# Changing a nanobody against the designed protein DA05R1

Target, DA05R1: ADENIAKFEKAYKKAEELNQGELMGRALYNIGLEKNKMGKAREAAEYFFRAAIVFYKEHDTDGLRRAAKSLKEAITAIPEEEGRKEAKEMAKKAEEWLQAEQNN

Starting nanobody (VHH): QVQLVESGGGLVRPGGSLRLSCAASGSISRFFALGWYRQAPGKQRELVARILLDGITAYADSVKGRFTISRDNAKNAVYLQMNSLKPEDTAVYYCNAESMASPDLQYWGQGTQVTVSS

Modelled complex:
């Protein structure tokens, strides 16, 4: 799990250097998945939100849809004292972006 | 590789106002979050205010209603408007930026002193 995260972090940096936004979003999304597997739901939600931001800027509707869904699913595993409310705000924002991309 | 430089600190009487500025050497639109932290002598550094890339803000309970964080992406700057200052607000204030890549990759300014005293 930690080795996979390090590989995705390197992939993010390479994609950023090459201005490849979709690859940046995919790297962040994959880190979110690894955090979920580790039981770190709050961290996973933040990585899914990071990915959603990138996918939205890139108009990658499929990526945005996937990130928004994963973010929403992660919320149920976040203890209330660990910022579940903030994660709900992130999920609401990602859903708003997804609706905007689907209507255009 | 990103430098953050705070300014606007100083001495102010209780009830007064100050506006802190943080200038970044690179584009702040790449950061997931920008914020202000403060540290009083003998205390741990604590979050004061945080603003996410999309505009979501968070504040410490002790400053809600008195402080306002804002950002200006065109000027690569983040601001903290501090009103109704109290002696307990006395601290060194640090600008912070959290990378989009990881919450463990953060950049810190050198700090600016705020002193609230009669």
């Amino acid at each position: 799990a930690d080795e996979n995260i390090a590989k995705f972090e390197k992939a993010y940096k390479k994609a950023e250097e090459l201005n490849q936004g979709e690859l940046m979003g995919r790297a962040l999304y994959n880190i979110g998945l690894e955090k979920n597997k580790m039981g770190k739901a709050r961290e996973a939600a933040e990585y899914f939100f990071r990915a959603a931001i990138v996918f939205y800027k890139e108009h990658d509707t499929d990526g945005l849809r996937r990130a928004a869904k994963s973010l929403k699913e992660a919320i149920t595993a976040i203890p209330e004292e660990e910022g579940r409310k903030e994660a709900k705000e992130m999920a609401k924002k990602a859903e708003e972006w997804l609706q905007a991309e689907q209507n255009n | 590789q990103v430098q953050l430089v705070e300014s606007g600190g100083g001495l102010v009487r209780p009830g007064g106002s100050l506006r802190l500025s943080c200038a970044a050497s690179g584009s702040i639109s790449r950061f997931f979050a920008l914020g202000w932290y403060r540290q009083a002598p003998g205390k741990q550094r604590e979050l004061v205010a945080r603003i996410l890339l999309d505009g979501i803000t968070a504040y410490a309970d002790s400053v809600k209603g008195r402080f306002t964080i804002s950002r200006d992406n065109a000027k690569n700057a983040v601001y903290l408007q501090m009103n109704s200052l109290k002696p307990e607000d006395t601290a060194v204030y640090y600008c912070n930026a959290e990378s989009m890549a990881s919450p463990d990759l953060q950049y810190w300014g050198q700090g600016t002193q705020v002193t609230v005293s009669s």

The site lies on the target's helices. It mixes aromatic and aliphatic residues, including Tyr12, Tyr47, Phe49, Ile53, Met90 and Trp97, with charged ones such as Glu9, Arg42, Glu46, Arg50, Glu86 and Glu89.

Every structure here, and every rise, fall or lack of change in affinity, is a computed estimate rather than a measurement. Residues are numbered sequentially along each chain, not by an antibody scheme. Each variant is built from and compared with the template, the best design so far, beginning with the starting nanobody.

## S99W

Q: Binder Ser99, in CDR3, makes a backbone hydrogen bond to target Arg50. What does S99W do?

A: Predicted affinity is about the same, so the template stays. Trp99 keeps the bond and packs against target Tyr12 and Lys13. Binder Arg30 gains a salt bridge to target Glu16, and binder Ser102 a hydrogen bond to target Glu9. These additions bring no clear benefit.

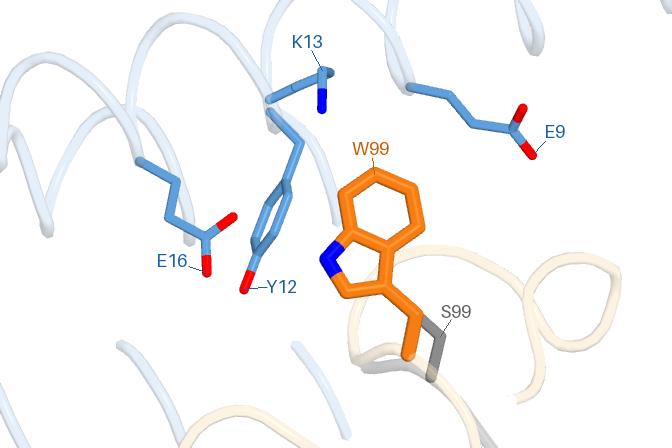
S99W near target Glu9, Tyr12, Lys13 and Glu16, with the old side chain gray, the new one orange and target residues blue. The close-ups each come from a single predicted structure, whose polar contacts are dashed; the text goes by what most predictions agree on, which may be fewer bonds.

## L52N

Q: Binder Leu52, in CDR2, only grazes target Phe49. How does L52N fare?

A: It is a poorer predicted binder. Asn52 has no lasting target contact, binder Ile56 leaves target Glu89, and binder Arg50 moves away from the like-charged target Arg42. Leucine may help hold CDR2 in place in a way a polar amide cannot.

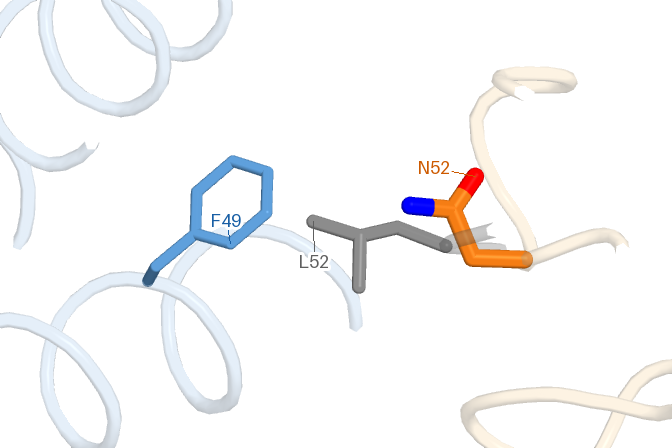
L52N with target Phe49.

## L53I + M100L

Q: Binder Leu53, in CDR2, packs against target Ile53. Binder Met100, in CDR3, touches target Tyr12, Arg50 and Ile53, with a backbone hydrogen bond to that arginine. What follows from L53I + M100L?

A: Predicted affinity decreases. The new isoleucine still meets target Ile53, while Leu100 keeps only the contacts with target Arg50. This pair alone cannot show which change is responsible.

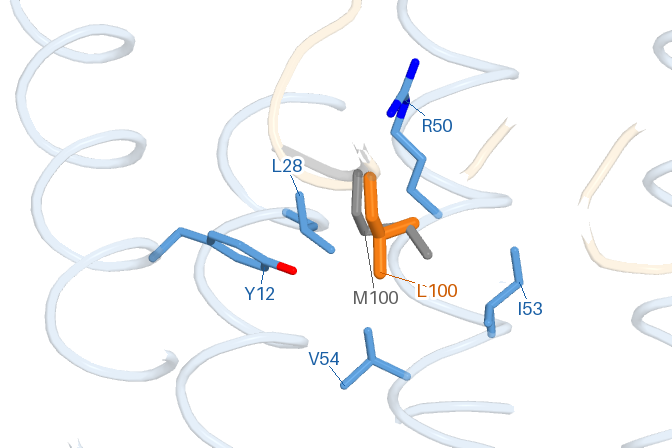
M100L among target Tyr12, Leu28, Arg50, Ile53 and Val54.

## F32L

Q: Binder Phe32, in CDR1, rests against target Glu46, Phe49, Arg50 and Ile53. What is the effect of F32L?

A: The change is expected to reduce affinity sharply, and the complex can no longer be modelled with confidence. Leucine is also hydrophobic, but probably lacks the broad, flat face needed to span this central patch.

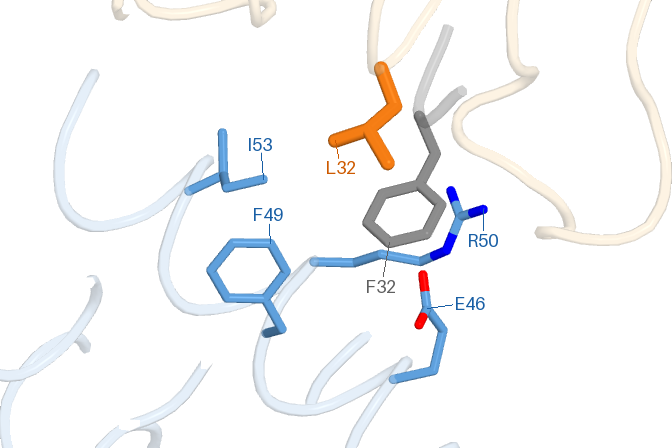
F32L with target Glu46, Phe49, Arg50 and Ile53.

## E98D + S99Q

Q: In CDR3, binder Glu98 forms a salt bridge with target Arg50 and lies near the like-charged target Glu46. Binder Ser99 bonds to the same arginine through its backbone. How does E98D + S99Q compare?

A: This is a much poorer predicted binder, with no reliable binding arrangement. The shorter aspartate may not reach the arginine, but glutamine could also disturb the loop.

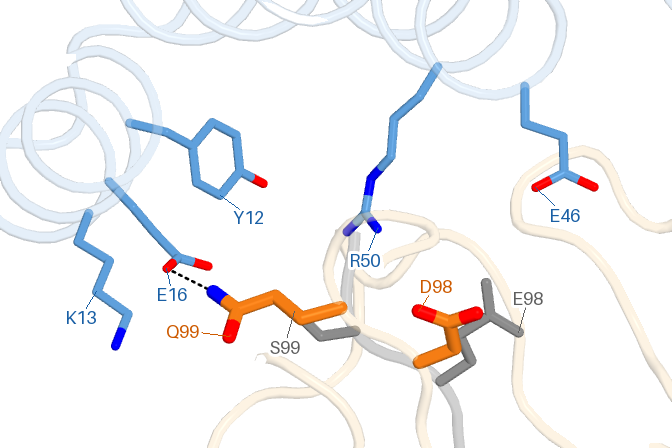
E98D + S99Q with target Tyr12, Lys13, Glu16, Glu46 and Arg50.

## D54I + S102Y

Q: Binder Asp54, in CDR2, lies against target Phe49 and Trp97. Binder Ser102, in CDR3, brushes target Glu9, Tyr47 and Arg50. What does D54I + S102Y do?

A: Predicted affinity falls. Ile54 keeps both aromatic neighbors and adds target Lys93, while Tyr102 packs against and hydrogen bonds to target Lys13. The new contacts do not explain the loss, and neither change can be singled out.

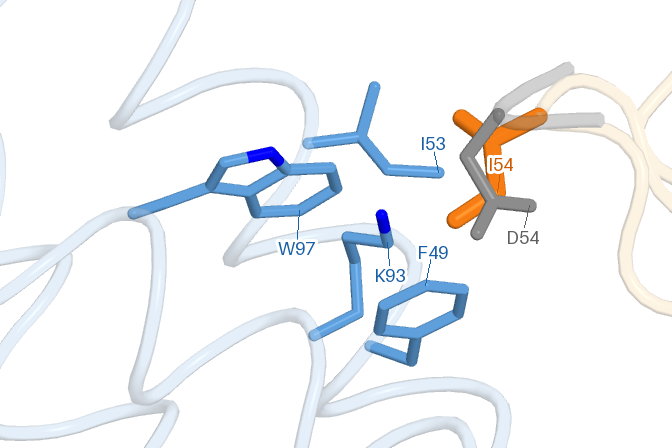
D54I with target Phe49, Ile53, Lys93 and Trp97.

## M100L

Q: Binder Met100 packs against target Tyr12, Arg50 and Ile53. What happens with M100L alone?

A: Predicted affinity holds about level, and the template stays. Leu100 keeps its packing and backbone bond with target Arg50 but loses the other two contacts, and binder Arg50 comes near target Arg50. Leucine seems an adequate substitute, which points to L53I, alone or in combination, as the cost in the earlier pair.

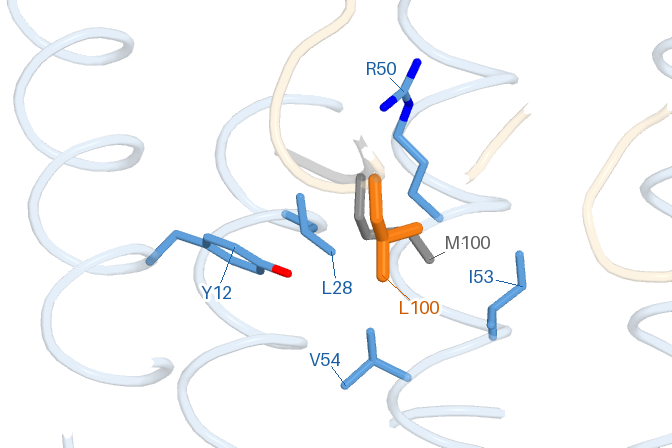
M100L beside target Tyr12, Leu28, Arg50, Ile53 and Val54.

## S102R

Q: Binder Ser102 lightly touches target Glu9, Tyr47 and Arg50. What comes of S102R?

A: The change is expected to reduce affinity. Arg102 packs against target Glu9 without forming a salt bridge, and binder Pro103 gains contact with target Arg50. A long side chain may fit this part of the loop poorly, even beside an opposite charge.

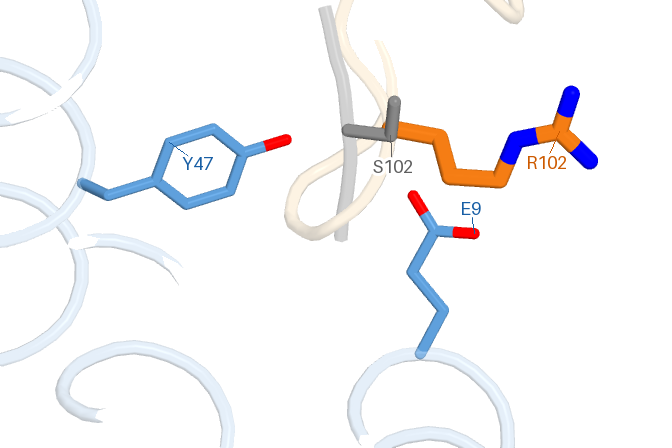
S102R with target Glu9 and Tyr47.

## S102A

Q: Starting again from binder Ser102 and its faint contacts with target Glu9, Tyr47 and Arg50, how does S102A fare?

A: It is a poorer predicted binder, and its placement on the target is uncertain. Bulk cannot be the whole story here. Serine's combination of small size and a hydroxyl may be what suits the position.

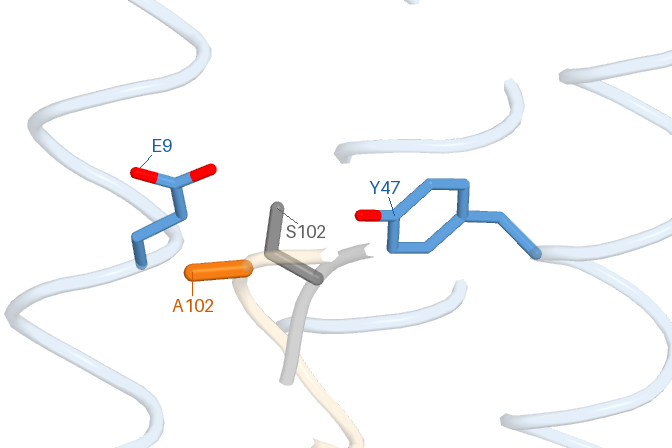
S102A with target Glu9 and Tyr47.

## F32L + D54F

Q: Binder Phe32 covers target Glu46, Phe49, Arg50 and Ile53, and binder Asp54 meets target Phe49 and Trp97. What does F32L + D54F do?

A: Predicted affinity decreases. Leu32 reaches only target Phe49 and Arg50, while Phe54 packs against target Ile53 and Trp97. The loss is milder than with F32L alone, suggesting that a ring at position 54 partly compensates.

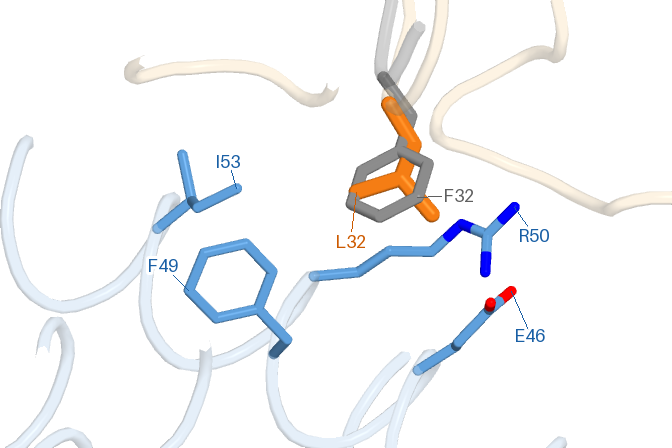
F32L against target Glu46, Phe49, Arg50 and Ile53.

## L34A + A101V

Q: Binder Leu34, in CDR1, has no steady partner on the target, and binder Ala101, in CDR3, packs against target Tyr12. What is the result of L34A + A101V?

A: The pair is expected to reduce affinity, and no dependable model of the complex emerges. Alanine might weaken the nanobody's internal packing, or valine might crowd the tyrosine. The two effects cannot be separated.

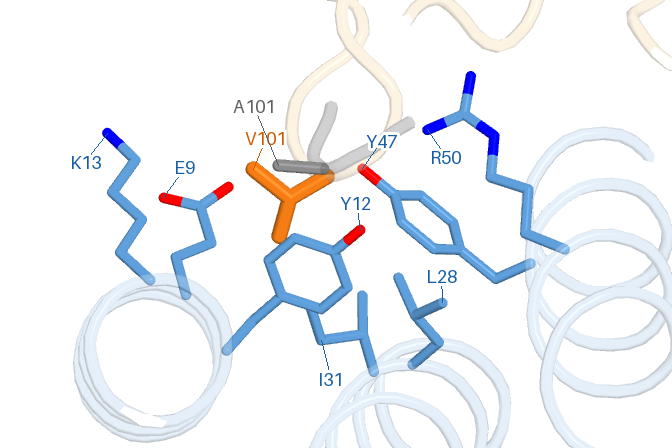
A101V near target Glu9, Tyr12, Tyr47 and Arg50.

## S99A

Q: Binder Ser99 hydrogen bonds to target Arg50 through its backbone. What does S99A do?

A: Predicted affinity drops, and the binding position becomes uncertain. Alanine has the same backbone atoms and tryptophan is tolerated here, so the contacts offer no simple explanation.

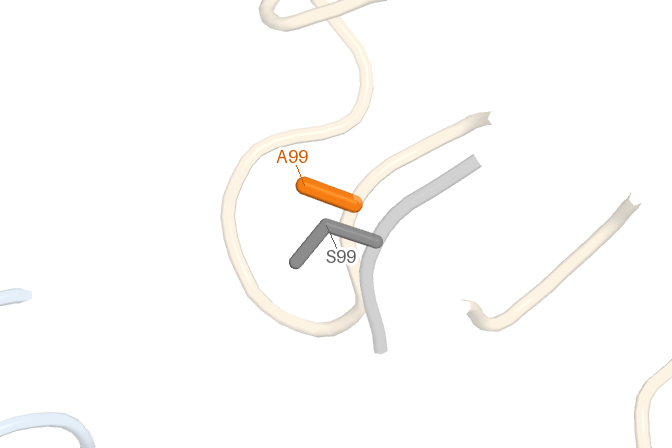
S99A, with no target residue close enough to be drawn.

## P103S

Q: Binder Pro103, in CDR3, packs against target Tyr47. How does P103S compare?

A: Predicted affinity increases greatly, and this variant becomes the template. Ser103 makes a backbone hydrogen bond to target Tyr47. Binder Ser102 now bonds to target Glu9, and binder Ala58 packs against target Glu86. Removing the proline ring frees a backbone NH and loosens the loop, which may let it settle more closely.

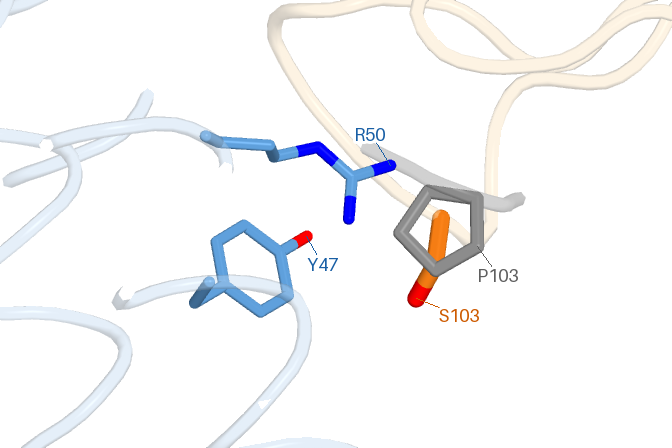
P103S with target Tyr47 and Arg50.

## A58S

Q: Binder Ala58, in CDR2, packs against target Glu86. What is the effect of A58S?

A: The change is expected to enhance affinity and joins P103S in the template. Ser58 makes only marginal contact with target Glu86, so the contacts do not account for the gain. A polar group may simply be more comfortable beside this acid.

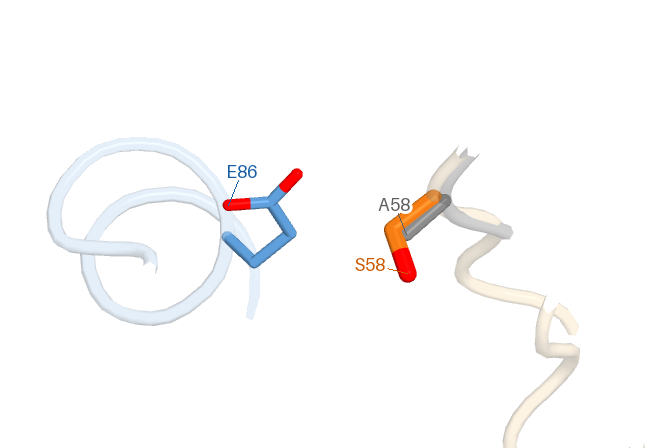
A58S with target Glu86.

## L52F

Q: In the current template, binder Leu52 packs against target Phe49 and Met90. How does L52F fare?

A: It is a poorer predicted binder. Phe52 keeps target Met90 but loses target Phe49, and binder Lys64 approaches the like-charged target Lys85. Together with L52N, this suggests that both leucine's hydrophobicity and its shape matter.

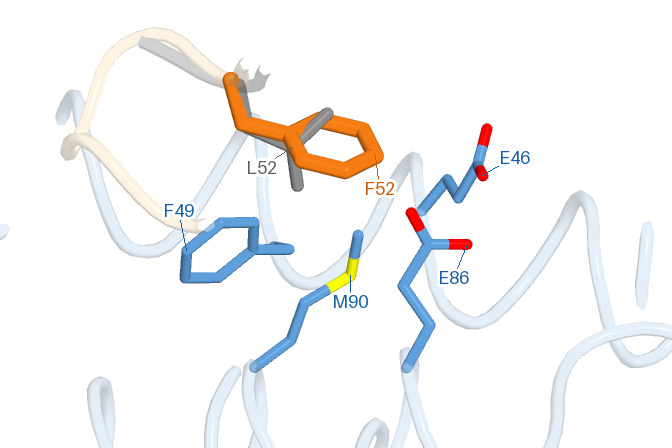
L52F with target Glu46, Phe49, Glu86 and Met90.

## S58R + E98W

Q: Binder Ser58 skims target Glu86, while binder Glu98 pairs with target Arg50 near target Glu46. What follows from S58R + E98W?

A: Predicted affinity decreases steeply, leaving no trustworthy binding arrangement. Tryptophan cannot form the salt bridge, a plausible cause, although the bulky Arg58 may contribute.

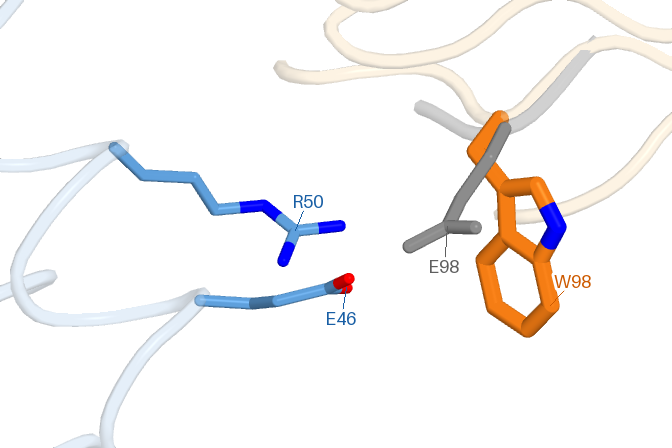
E98W, laid onto the template's pose, with target Glu46 and Arg50.

## M100K

Q: Binder Met100 lies against target Tyr12, Arg50 and Ile53. What does M100K do?

A: The change is expected to reduce affinity. Lys100 retains only the backbone bond to target Arg50. Since uncharged leucine is tolerated, the likely problem is a positive charge among hydrophobic groups and next to an arginine.

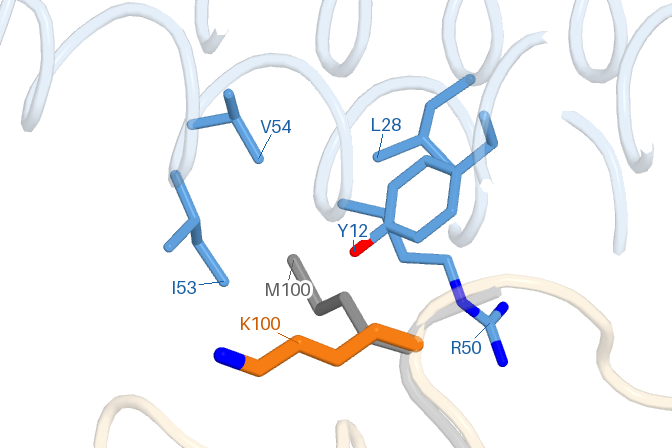
M100K among target Tyr12, Leu28, Arg50, Ile53 and Val54.

## D54Y + S58N

Q: Binder Asp54 touches target Phe49 and Trp97, and binder Ser58 just reaches target Glu86. How does D54Y + S58N compare?

A: This is a better predicted binder and becomes the template. Tyr54 packs against target Ile53 and Trp97, while binder Asn58 and Ile56 both pack against target Glu86. A ring probably suits the hydrophobic patch better than a carboxylate, echoing D54F, but neither change is tested alone.

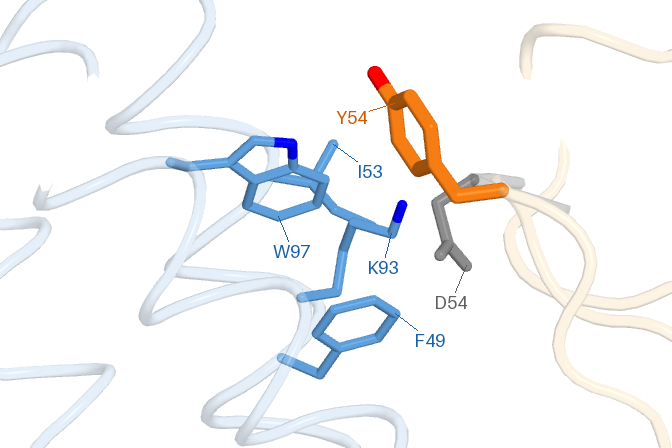
D54Y with target Phe49, Ile53, Lys93 and Trp97.

## N58A + S103P

Q: Binder Asn58 packs against target Glu86, and binder Ser103 makes a backbone bond to target Tyr47. What happens with N58A + S103P?

A: Predicted affinity decreases, so the template stays. Ala58 hardly reaches target Glu86, Pro103 trades the hydrogen bond for packing, and binder Ser102 loses its bond to target Glu9. A new salt bridge from binder Arg50 to target Glu86 does not make up for this. The result agrees with the earlier gains from replacing these two starting residues.

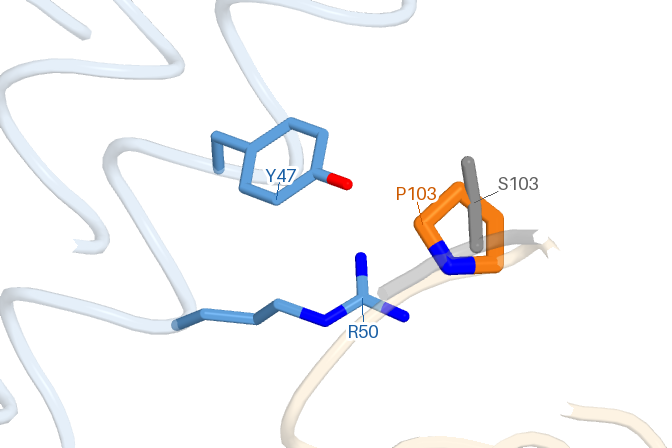
S103P with target Tyr47 and Arg50.

## The final design

The best design overall carries D54Y + A58N + P103S relative to the start. It is a far better predicted binder, and its interface is modelled with confidence.

Final nanobody: QVQLVESGGGLVRPGGSLRLSCAASGSISRFFALGWYRQAPGKQRELVARILLYGITNYADSVKGRFTISRDNAKNAVYLQMNSLKPEDTAVYYCNAESMASSDLQYWGQGTQVTVSS

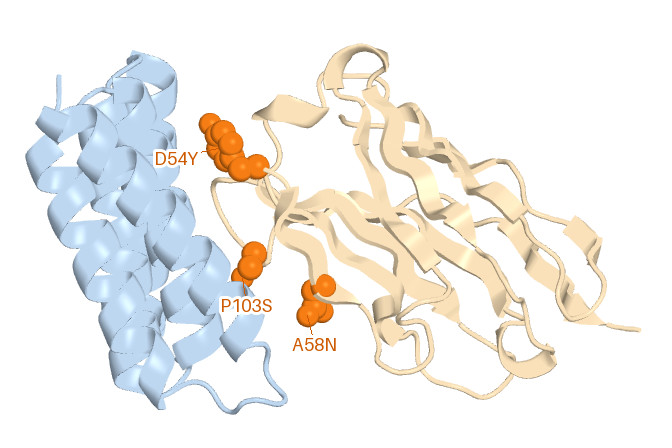
The whole final complex, with the target pale blue, the binder pale orange and the side chains that differ from the start as orange spheres.

## What this target wants from a binder

The predictions favor broad hydrophobic cover over target Phe49, Ile53, Met90 and Trp97. Binder Phe32 supplies the central ring, supported by Leu52, Leu53 and Ile56. An aromatic residue at binder position 54 and a modest polar one at 58, beside target Glu86, also look favorable, although Tyr54 and Asn58 are supported only as a pair.

In CDR3, the predictions favor surrounding target Arg50 with the Glu98 salt bridge, backbone bonds from positions 99 and 100, and an uncharged methionine or leucine at 100. Binder Ala101 rests on target Tyr12, Ser102 bonds to target Glu9, and the Ser103 backbone bonds to target Tyr47. Serine in place of proline at 103 gives the largest predicted gain.

The changes to avoid in the binder, by these predictions, are leucine at 32, asparagine or phenylalanine at 52, alanine at 99, lysine at 100, replacements for Ser102 and proline at 103. Replacing Glu98 also looks risky, though it is only tried alongside other changes. Extra contacts alone are a poor guide to predicted affinity on this surface.